The surface our binder covers is mostly helical: a run of hydrophobic side chains along the target's C-terminal helices, and beside it a patch where methionine, tyrosine and arginine lie near a pair of glutamates. It belongs to an ArsR family transcriptional regulator from Staphylothermus.

Here is the target: MDIRRVLESENDPDKLLGDILRVLAMYRKLWVSEIISEIASLRKTLGEEEVGEEQVREALYKLMNENIVVGDRRTRTTFRGSVEEYLVELNITSDLANLINRDERLRKYLTEKYEALKQLSEK

And here is the starting minibinder, 65 residues forming two helices joined by a loop: SEYEEYARVGKRLEKQLKILEEEEKENGPEASNVVGKGLRLMYKPIVKIEPKVKKKHEAKMAALQ

Structure prediction before any mutation:
């Protein structure tokens, strides 16, 4: 998988692969359910259409299968009981770090998130 | 809710800033991490402003009693 091409893509499914990398870069380790939630937040902030949970899971498993992300299957305690879920993080390389730090889409997301918060704080 | 979403993001970014600062103390400024200085500069304003949004939301909820 060509990471530069994925992060530069403006179209799904490659855009979704890139968005998974973006949220994991921001937060380091996330449960699968948190990755789905953060992708929804990212797309909503950028004014884009939602992505289905199954699409996110399929993209995430592709990244795991290619060793771009690492999943650790753990027991997570919820108020309904214990469930098994992957805790996921990036398999960090110098090239990935450099690409993320130049990523225009991630910068746009953070900028728009700040502006949205600023507007809420001013009302 | 919109407030809860923003509070979650701010909390997570604050946690990341603390982790990055600890890594720099232990391993120096060249510590291996994904997020560089440019992106971290964008985290700080978000982390700073989110408590103000929280206070405003709590005041609105109290006024509705």
């Amino acid at each position: 998988m060509d990471i530069r091409r994925v992060l530069e893509s403006e179209n799904d499914p490659d855009k979704l692969l890139g968005d998974i990398l973006r949220v994991l870069a921001m937060y380091r380790k996330l449960w699968v359910s948190e990755i789905i939630s953060e992708i929804a937040s990212l797309r909503k902030t950028l004014g884009e259409e939602e992505v289905g949970e199954e699409q996110v899971r399929e993209a995430l498993y592709k990244l795991m299968n290619e060793n771009i992300v690492v999943g650790d299957r753990r027991t997570r305690t919820t108020f309904r009981g214990s469930v098994e879920e992957y805790l996921v993080e990036l398999n960090i390389t110098s090239d990935l770090a450099n690409l993320i730090n130049r990523d225009e889409r991630l910068r746009k997301y953070l900028t728009e998130k700040y502006e949205a918060l600023k507007q809420l704080s001013e009302k | 809710s919109e407030y809860e979403e923003y509070a979650r993001v701010g909390k997570r970014l604050e946690k990341q800033l603390k982790i990055l600062e600890e890594e720099e103390k232990e391993n120096g400024p060249e510590a291996s991490n994904v997020v560089g200085k440019g992106l971290r500069l964008m985290y700080k304003p978000i982390v700073k402003i989110e408590p103000k949004v929280k206070k405003k939301h709590e005041a609105k909820m109290a006024a509705l009693q």

All structures and outcomes here are computed rather than measured, with a model's score for the interface standing in for binding. At each step, a script makes substitutions in the best design so far, the template. Substituted residues are always the binder's, and the partners they contact are the target's.

We begin in helix 2 with L39→I and P45→R. L39 rests against the target's I100, N101 and L106, and P45 against Y114. The predicted effect is strongly negative. The variant cannot be placed reliably, so contacts offer no explanation, and we keep the starting design.

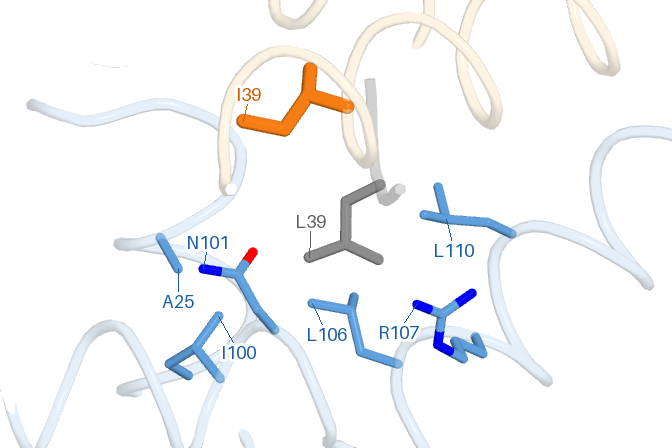
L39→I, overlaid on the earlier pose near target I100, N101 and L106, with the old side chain gray, the new one orange and target residues blue. Here and below, any dashes link polar atoms that lie close in one sampled model; the text counts only contacts that most of the models share.

Next come R8→M in helix 1 and Y43→I in helix 2. R8 hydrogen-bonds to S37 and forms a salt bridge with E38, while Y43 leans on L110. The score is essentially unchanged, and the template stays. M8 has no stable partner, but I43 still reaches L110, suggesting that a sizeable aliphatic group can serve there.

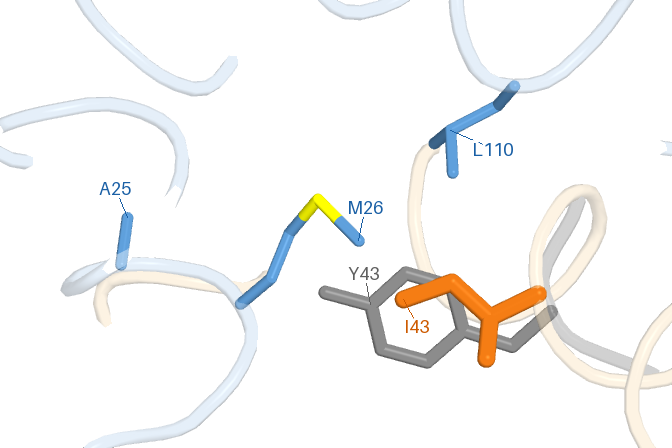
Y43→I beside target A25, M26 and L110.

Now take L39→F and E50→F, both in helix 2. L39 lies against I100, N101 and L106; E50 has no regular contact. This variant is expected to be a weaker binder, and we leave it behind. Its placement is uncertain, so crowding by the ring at 39 is only a possibility.

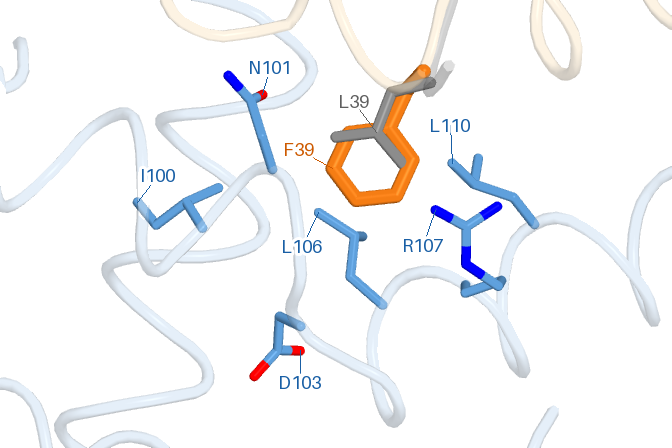
L39→F among target I100, N101, L106 and R107.

In helix 1 we try E5→D and V9→A. E5 hydrogen-bonds to S41, and V9 grazes Y27, Y109 and K113. The result is far inferior by the score and is dropped. No dependable pose emerges. Both side chains get shorter, which may cost this helix some reach and fit.

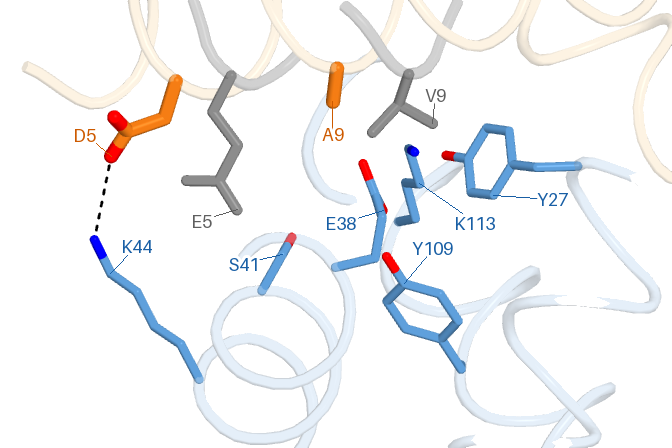
E5→D and V9→A near target Y27, S41, Y109 and K113.

The next step pairs E23→D with K56→P. E23, in helix 1, forms a salt bridge with R28; K56, in helix 2, hydrogen-bonds to the backbone of S121, E122 and K123. The predicted effect is sharply negative, and the template stands. We have no trustworthy pose, but proline lacks lysine's amino group and tends to break helices, making it a plausible suspect.

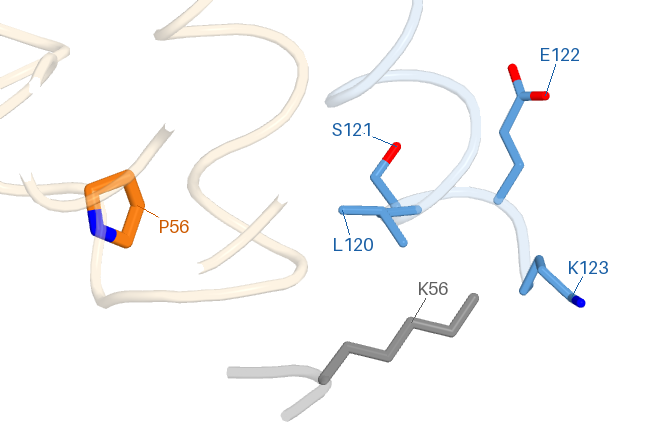
K56→P, overlaid on the earlier pose beside target S121, E122 and K123.

Consider Q16→R and L20→D in helix 1. Q16 hydrogen-bonds to R28 and the backbone of Y27, while L20 only brushes R28. This design is expected to be a stronger binder and becomes the template. R16 lies along R28 and hydrogen-bonds to the backbone of A25; D20 has no steady partner. Arginine's reach may help, and the aspartate may offset the nearby positive charge, but we cannot separate the two.

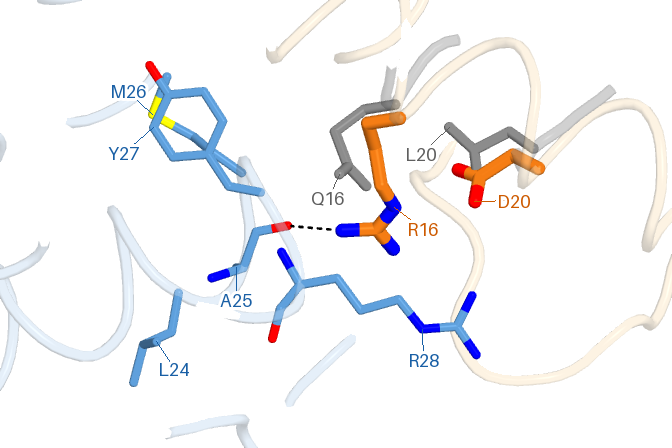
Q16→R and L20→D by target A25, M26, Y27 and R28.

We move to S32→E in the loop, together with Y43→F. S32 makes no lasting contact, and Y43 now touches L110 and hydrogen-bonds to the backbone of M26. The predicted effect is positive, and both are carried forward. E32 settles against I92, and F43 against M26 and L110. The hydroxyl appears dispensable in this hydrophobic spot, though either substitution could supply the gain.

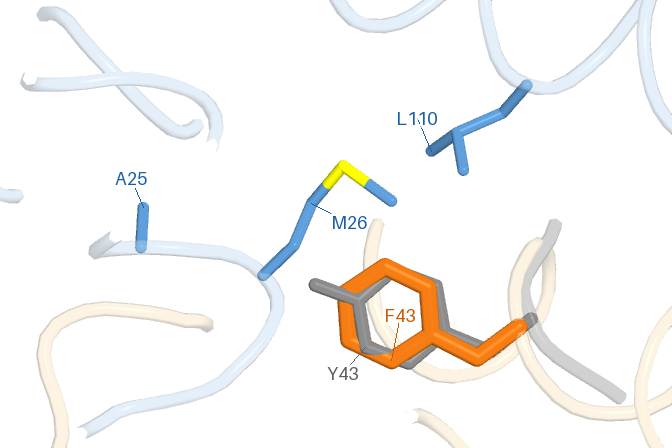
Y43→F with target A25, M26 and L110.

Now three together: R16→W, E23→Q and, in the loop, G36→L. R16 hydrogen-bonds to the backbone of A25 and M26, E23 pairs with R28, and the G36 backbone bonds to N101. By the score this is far inferior, so we discard it. The binder finds no convincing position. Tryptophan cannot reproduce arginine's array of hydrogen bonds, which may be part of the reason.

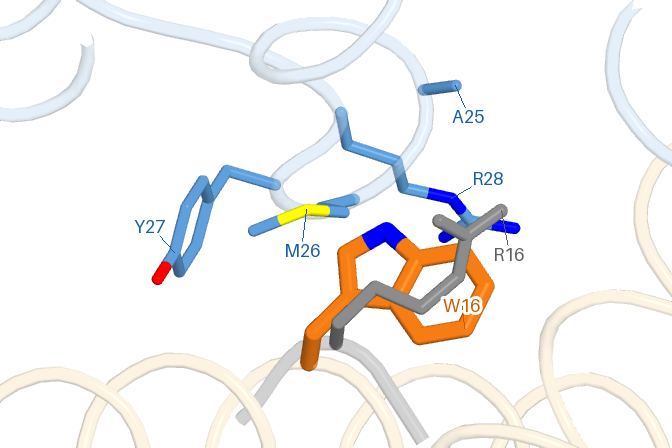
R16→W next to target A25, M26, Y27 and R28.

Then come R8→E, K15→R and E32→S. R8 pairs with E38, K15 in helix 1 has no consistent partner, and E32 touches I92. We expect a much weaker binder, and keep the template. R15 gains a salt bridge to E34 and a bond to the K29 backbone, but E8 and S32 lose their contacts. Since methionine was tolerated at 8, repulsion from the target's E38 seems likelier than simple loss of that bridge; losing I92 may also matter.

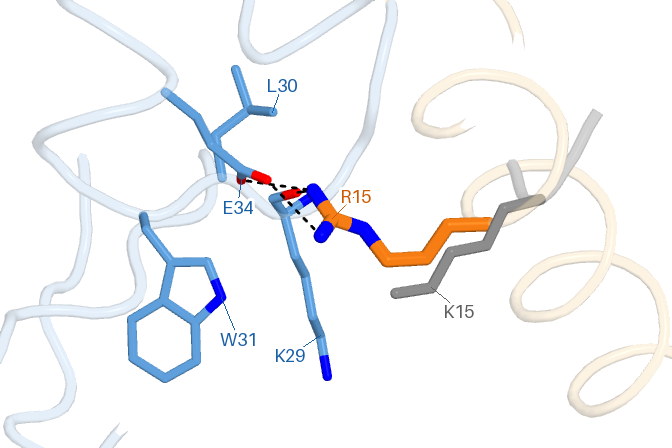
K15→R near target K29, W31 and E34.

At the start of helix 1 we have E2→S, Y3→H and E5→I. E2 and Y3 skim L120, while E5 bonds to S41 and pairs with K44. The predicted effect is large and negative, and none is kept. With no reliable structure, we can only suspect that a nonpolar side chain at 5 suits these polar neighbours poorly.

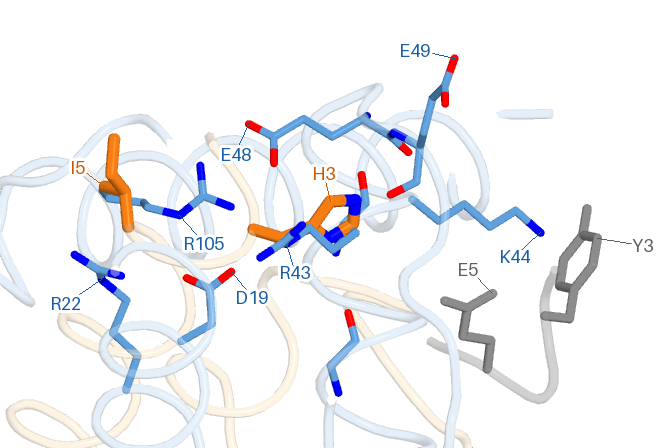
E5→I and Y3→H, overlaid on the earlier pose, with target residues including R43, K44, E48 and E49.

What about N33→Y and F43→V? N33, in the loop, lightly contacts R28 and I92, and F43 sits against M26 and L110. This variant is far inferior by the score and is set aside. Its pose is unresolved. Valine may be too short to fill the ring's place, or tyrosine may disturb the loop.

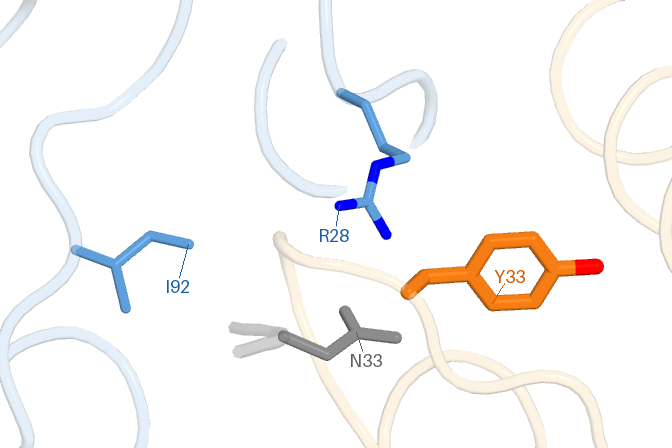
N33→Y, overlaid on the earlier pose near target R28 and I92.

The next step combines G10→A in helix 1 with L39→I and P45→R. G10 has no stable contact, L39 now touches L106 and R107, and P45 touches Y114. The design is superior by the score, and all three enter the template. I39 lies against I100 and N101, R45 keeps Y114, and A10 still has no partner.

Recall that the same substitutions at 39 and 45 had a strongly negative predicted effect earlier. Alanine may steady helix 1 better than glycine does, but the template has also changed at four other positions, so we cannot credit A10 alone.

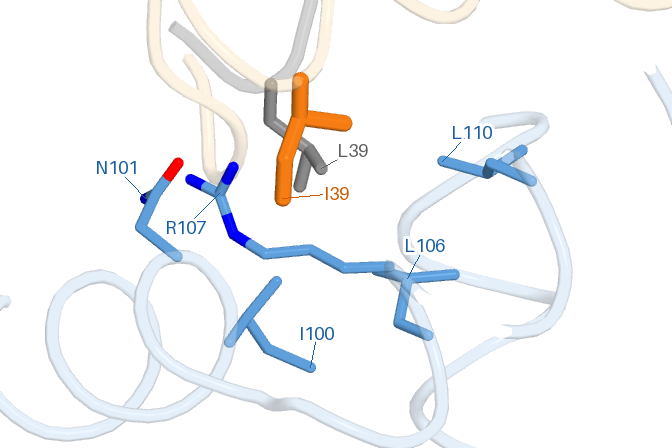
L39→I among target I100, N101, L106 and R107.

Now we try E5→Q and G36→D. E5 bonds to S41 and pairs with K113, and the G36 backbone bonds to N101. The predicted effect is about neutral, so the template stays. Q5 merely grazes K44, while D36 keeps the backbone bond and also rests on N101. Apparently neither the charge at 5 nor glycine at 36 is essential, although opposing effects could cancel.

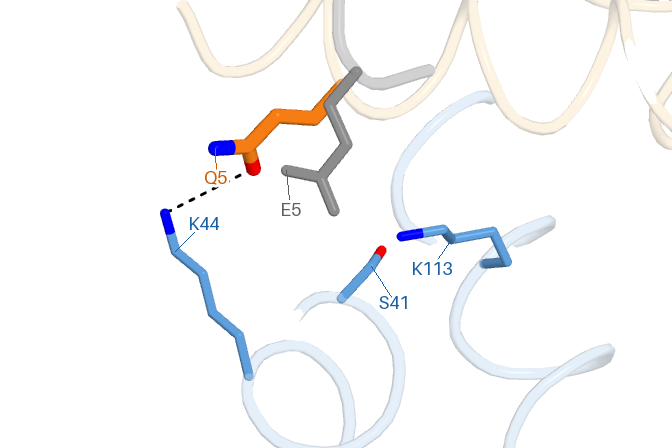
E5→Q near target S41, K44 and K113.

Next are Y6→H and E23→T in helix 1. Y6 spans K113, A116, L117 and L120; E23 by now scarcely reaches R28. The score hardly moves, and neither is adopted. H6 retains K113 and L117 and adds a hydrogen bond to K113, perhaps compensating for its smaller footprint. T23 has no steady contact.

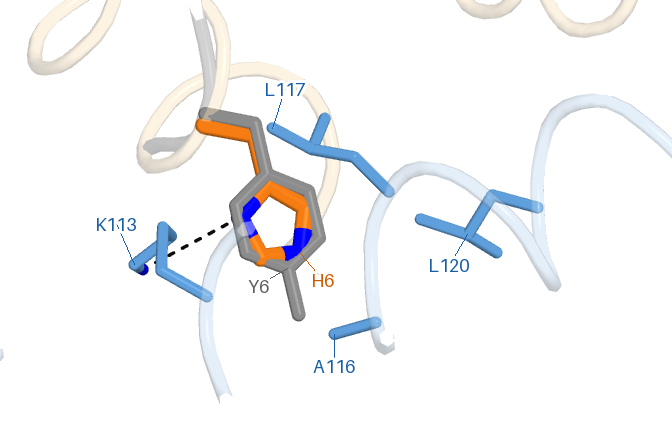
Y6→H against target K113, A116, L117 and L120.

Take V9→A with F43→A. V9 brushes Y27, E38, S41 and Y109, and F43 covers M26 and L110. This is expected to be a much weaker binder, and is dropped. A9 touches K113, but A43 loses both partners, and the salt bridges from binder E5 and R8 disappear. A gap at 43 would fit the valine result, yet V9→A has also appeared twice in far inferior designs, so either could be responsible.

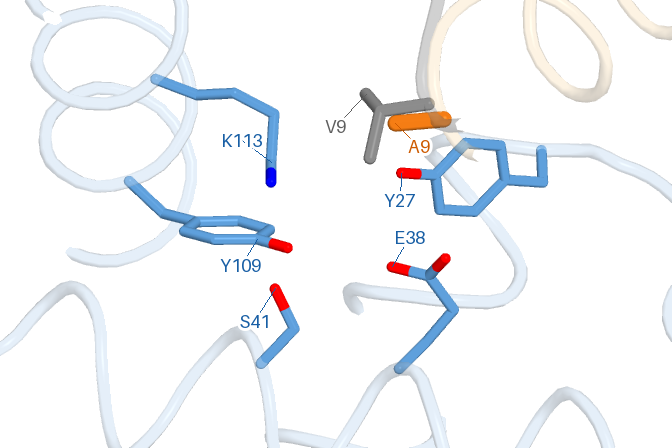
V9→A among target Y27, E38, S41, Y109 and K113.

We turn to Y6→Q and R45→K. Y6 lies across K113, A116, L117 and L120, and R45 lies on Y114. The variant is about level by the score, leaving the template in place. Q6 touches K113 and L117 and hydrogen-bonds to K113, as histidine did, while binder E5 loses its bridge to K113. K45 keeps Y114, probably because lysine offers a similar long aliphatic stem.

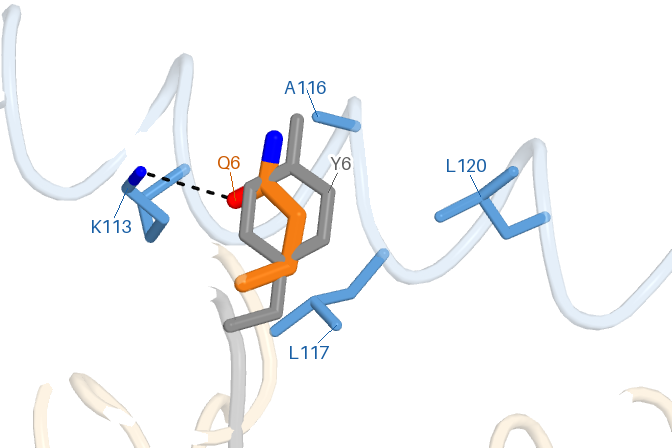
Y6→Q beside target K113, A116, L117 and L120.

Along helix 2 come I46→V and V53→A. I46 contacts L110 and Y114, and V53 contacts L117, L120 and S121. Predicted binding is much the same, and we retain the template. V46 gives up L110, A53 keeps its partners, and binder E50 now meets L117. This stretch seems to accommodate modest trimming.

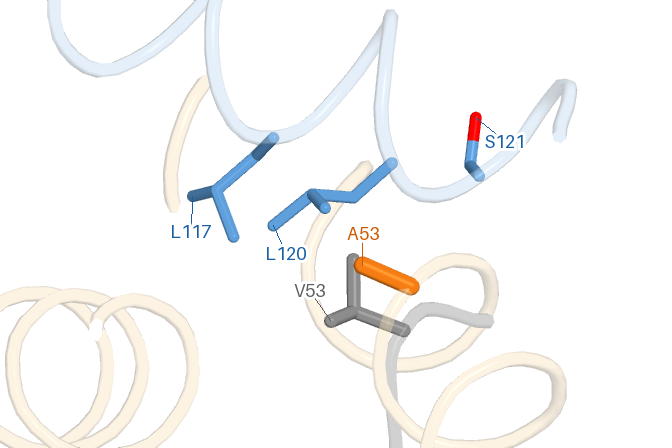
V53→A facing target L117, L120 and S121.

Now consider Y6→E and E50→Y. Y6 still covers K113, A116, L117 and L120, and in the template E50 has no lasting contact. The predicted effect is positive, and both are kept. E6 preserves all those contacts and adds a salt bridge to K113, while Y50 just brushes L117. Binder R8 also gains a bond to S41, and I46 reaches L117. Charge pairing with K113 is an attractive explanation, though Y50 may contribute.

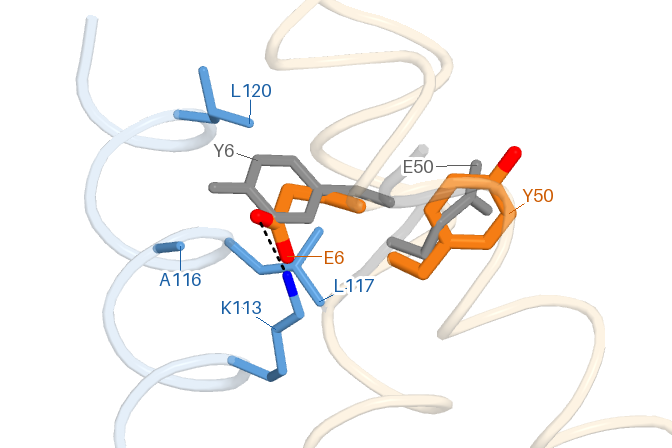
Y6→E and E50→Y with target K113, A116, L117 and L120.

Then we have I19→D in helix 1 and I49→L in helix 2. I19 rests on R28, and I49 on Y114, L117 and K118. There is no appreciable predicted effect, and the template is unchanged. D19 makes only glancing contact with R28, while L49 keeps the same partners, suggesting that either hydrophobic shape fits.

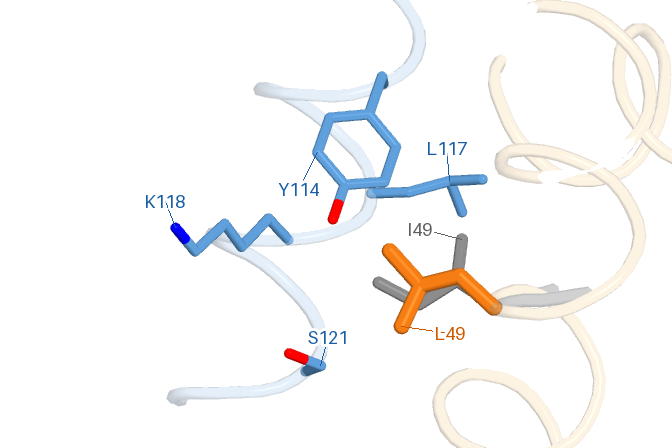
I49→L near target Y114, L117, K118 and S121.

The best design overall therefore carries Y6→E, G10→A, Q16→R, L20→D, S32→E, L39→I, Y43→F, P45→R and E50→Y. It is expected to be a much stronger binder than the starting design, and its modelled interface is confident.

Here is its sequence: SEYEEEARVAKRLEKRLKIDEEEEKENGPEAENVVGKGIRLMFKRIVKIYPKVKKKHEAKMAALQ

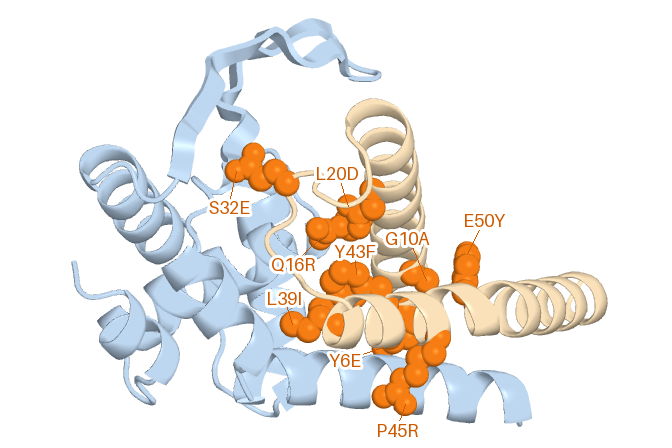
The whole final complex, with the target pale blue, the binder pale orange and side chains that differ from the start as orange spheres.

So what does this target want? Bearing in mind that substitutions always came in groups, the predictions favor complementary charges along helix 1: glutamate at 6 for the target's K113, arginines at 8 and 12 for its E34 and E38 patch, and aspartate at 20, which pairs with R28 in the final model. They also favor arginine at 16, bonding to the backbone of A25 and M26, and a polar side chain of glutamate's length at 5.

In the loop, the favored arrangement puts binder E32 and V34 against target I92, with backbone bonds from 34 and 36 to N101. Helix 2 supplies the hydrophobic face: I39 on the target's I100, M42 and F43 around L110, and I46, I49 and V53 along the stretch from Y114 to S121. A long side chain at 45 lies on Y114, and binder K56 bonds to the target's terminal backbone.

The predictions argue against an acid at 8, aspartate or isoleucine at 5, small side chains at 9 and 43, large aromatics at 16, 33 and 39, and proline at 56. Hold those warnings loosely, because a pair of substitutions that scores poorly in one setting can belong to a superior design in another.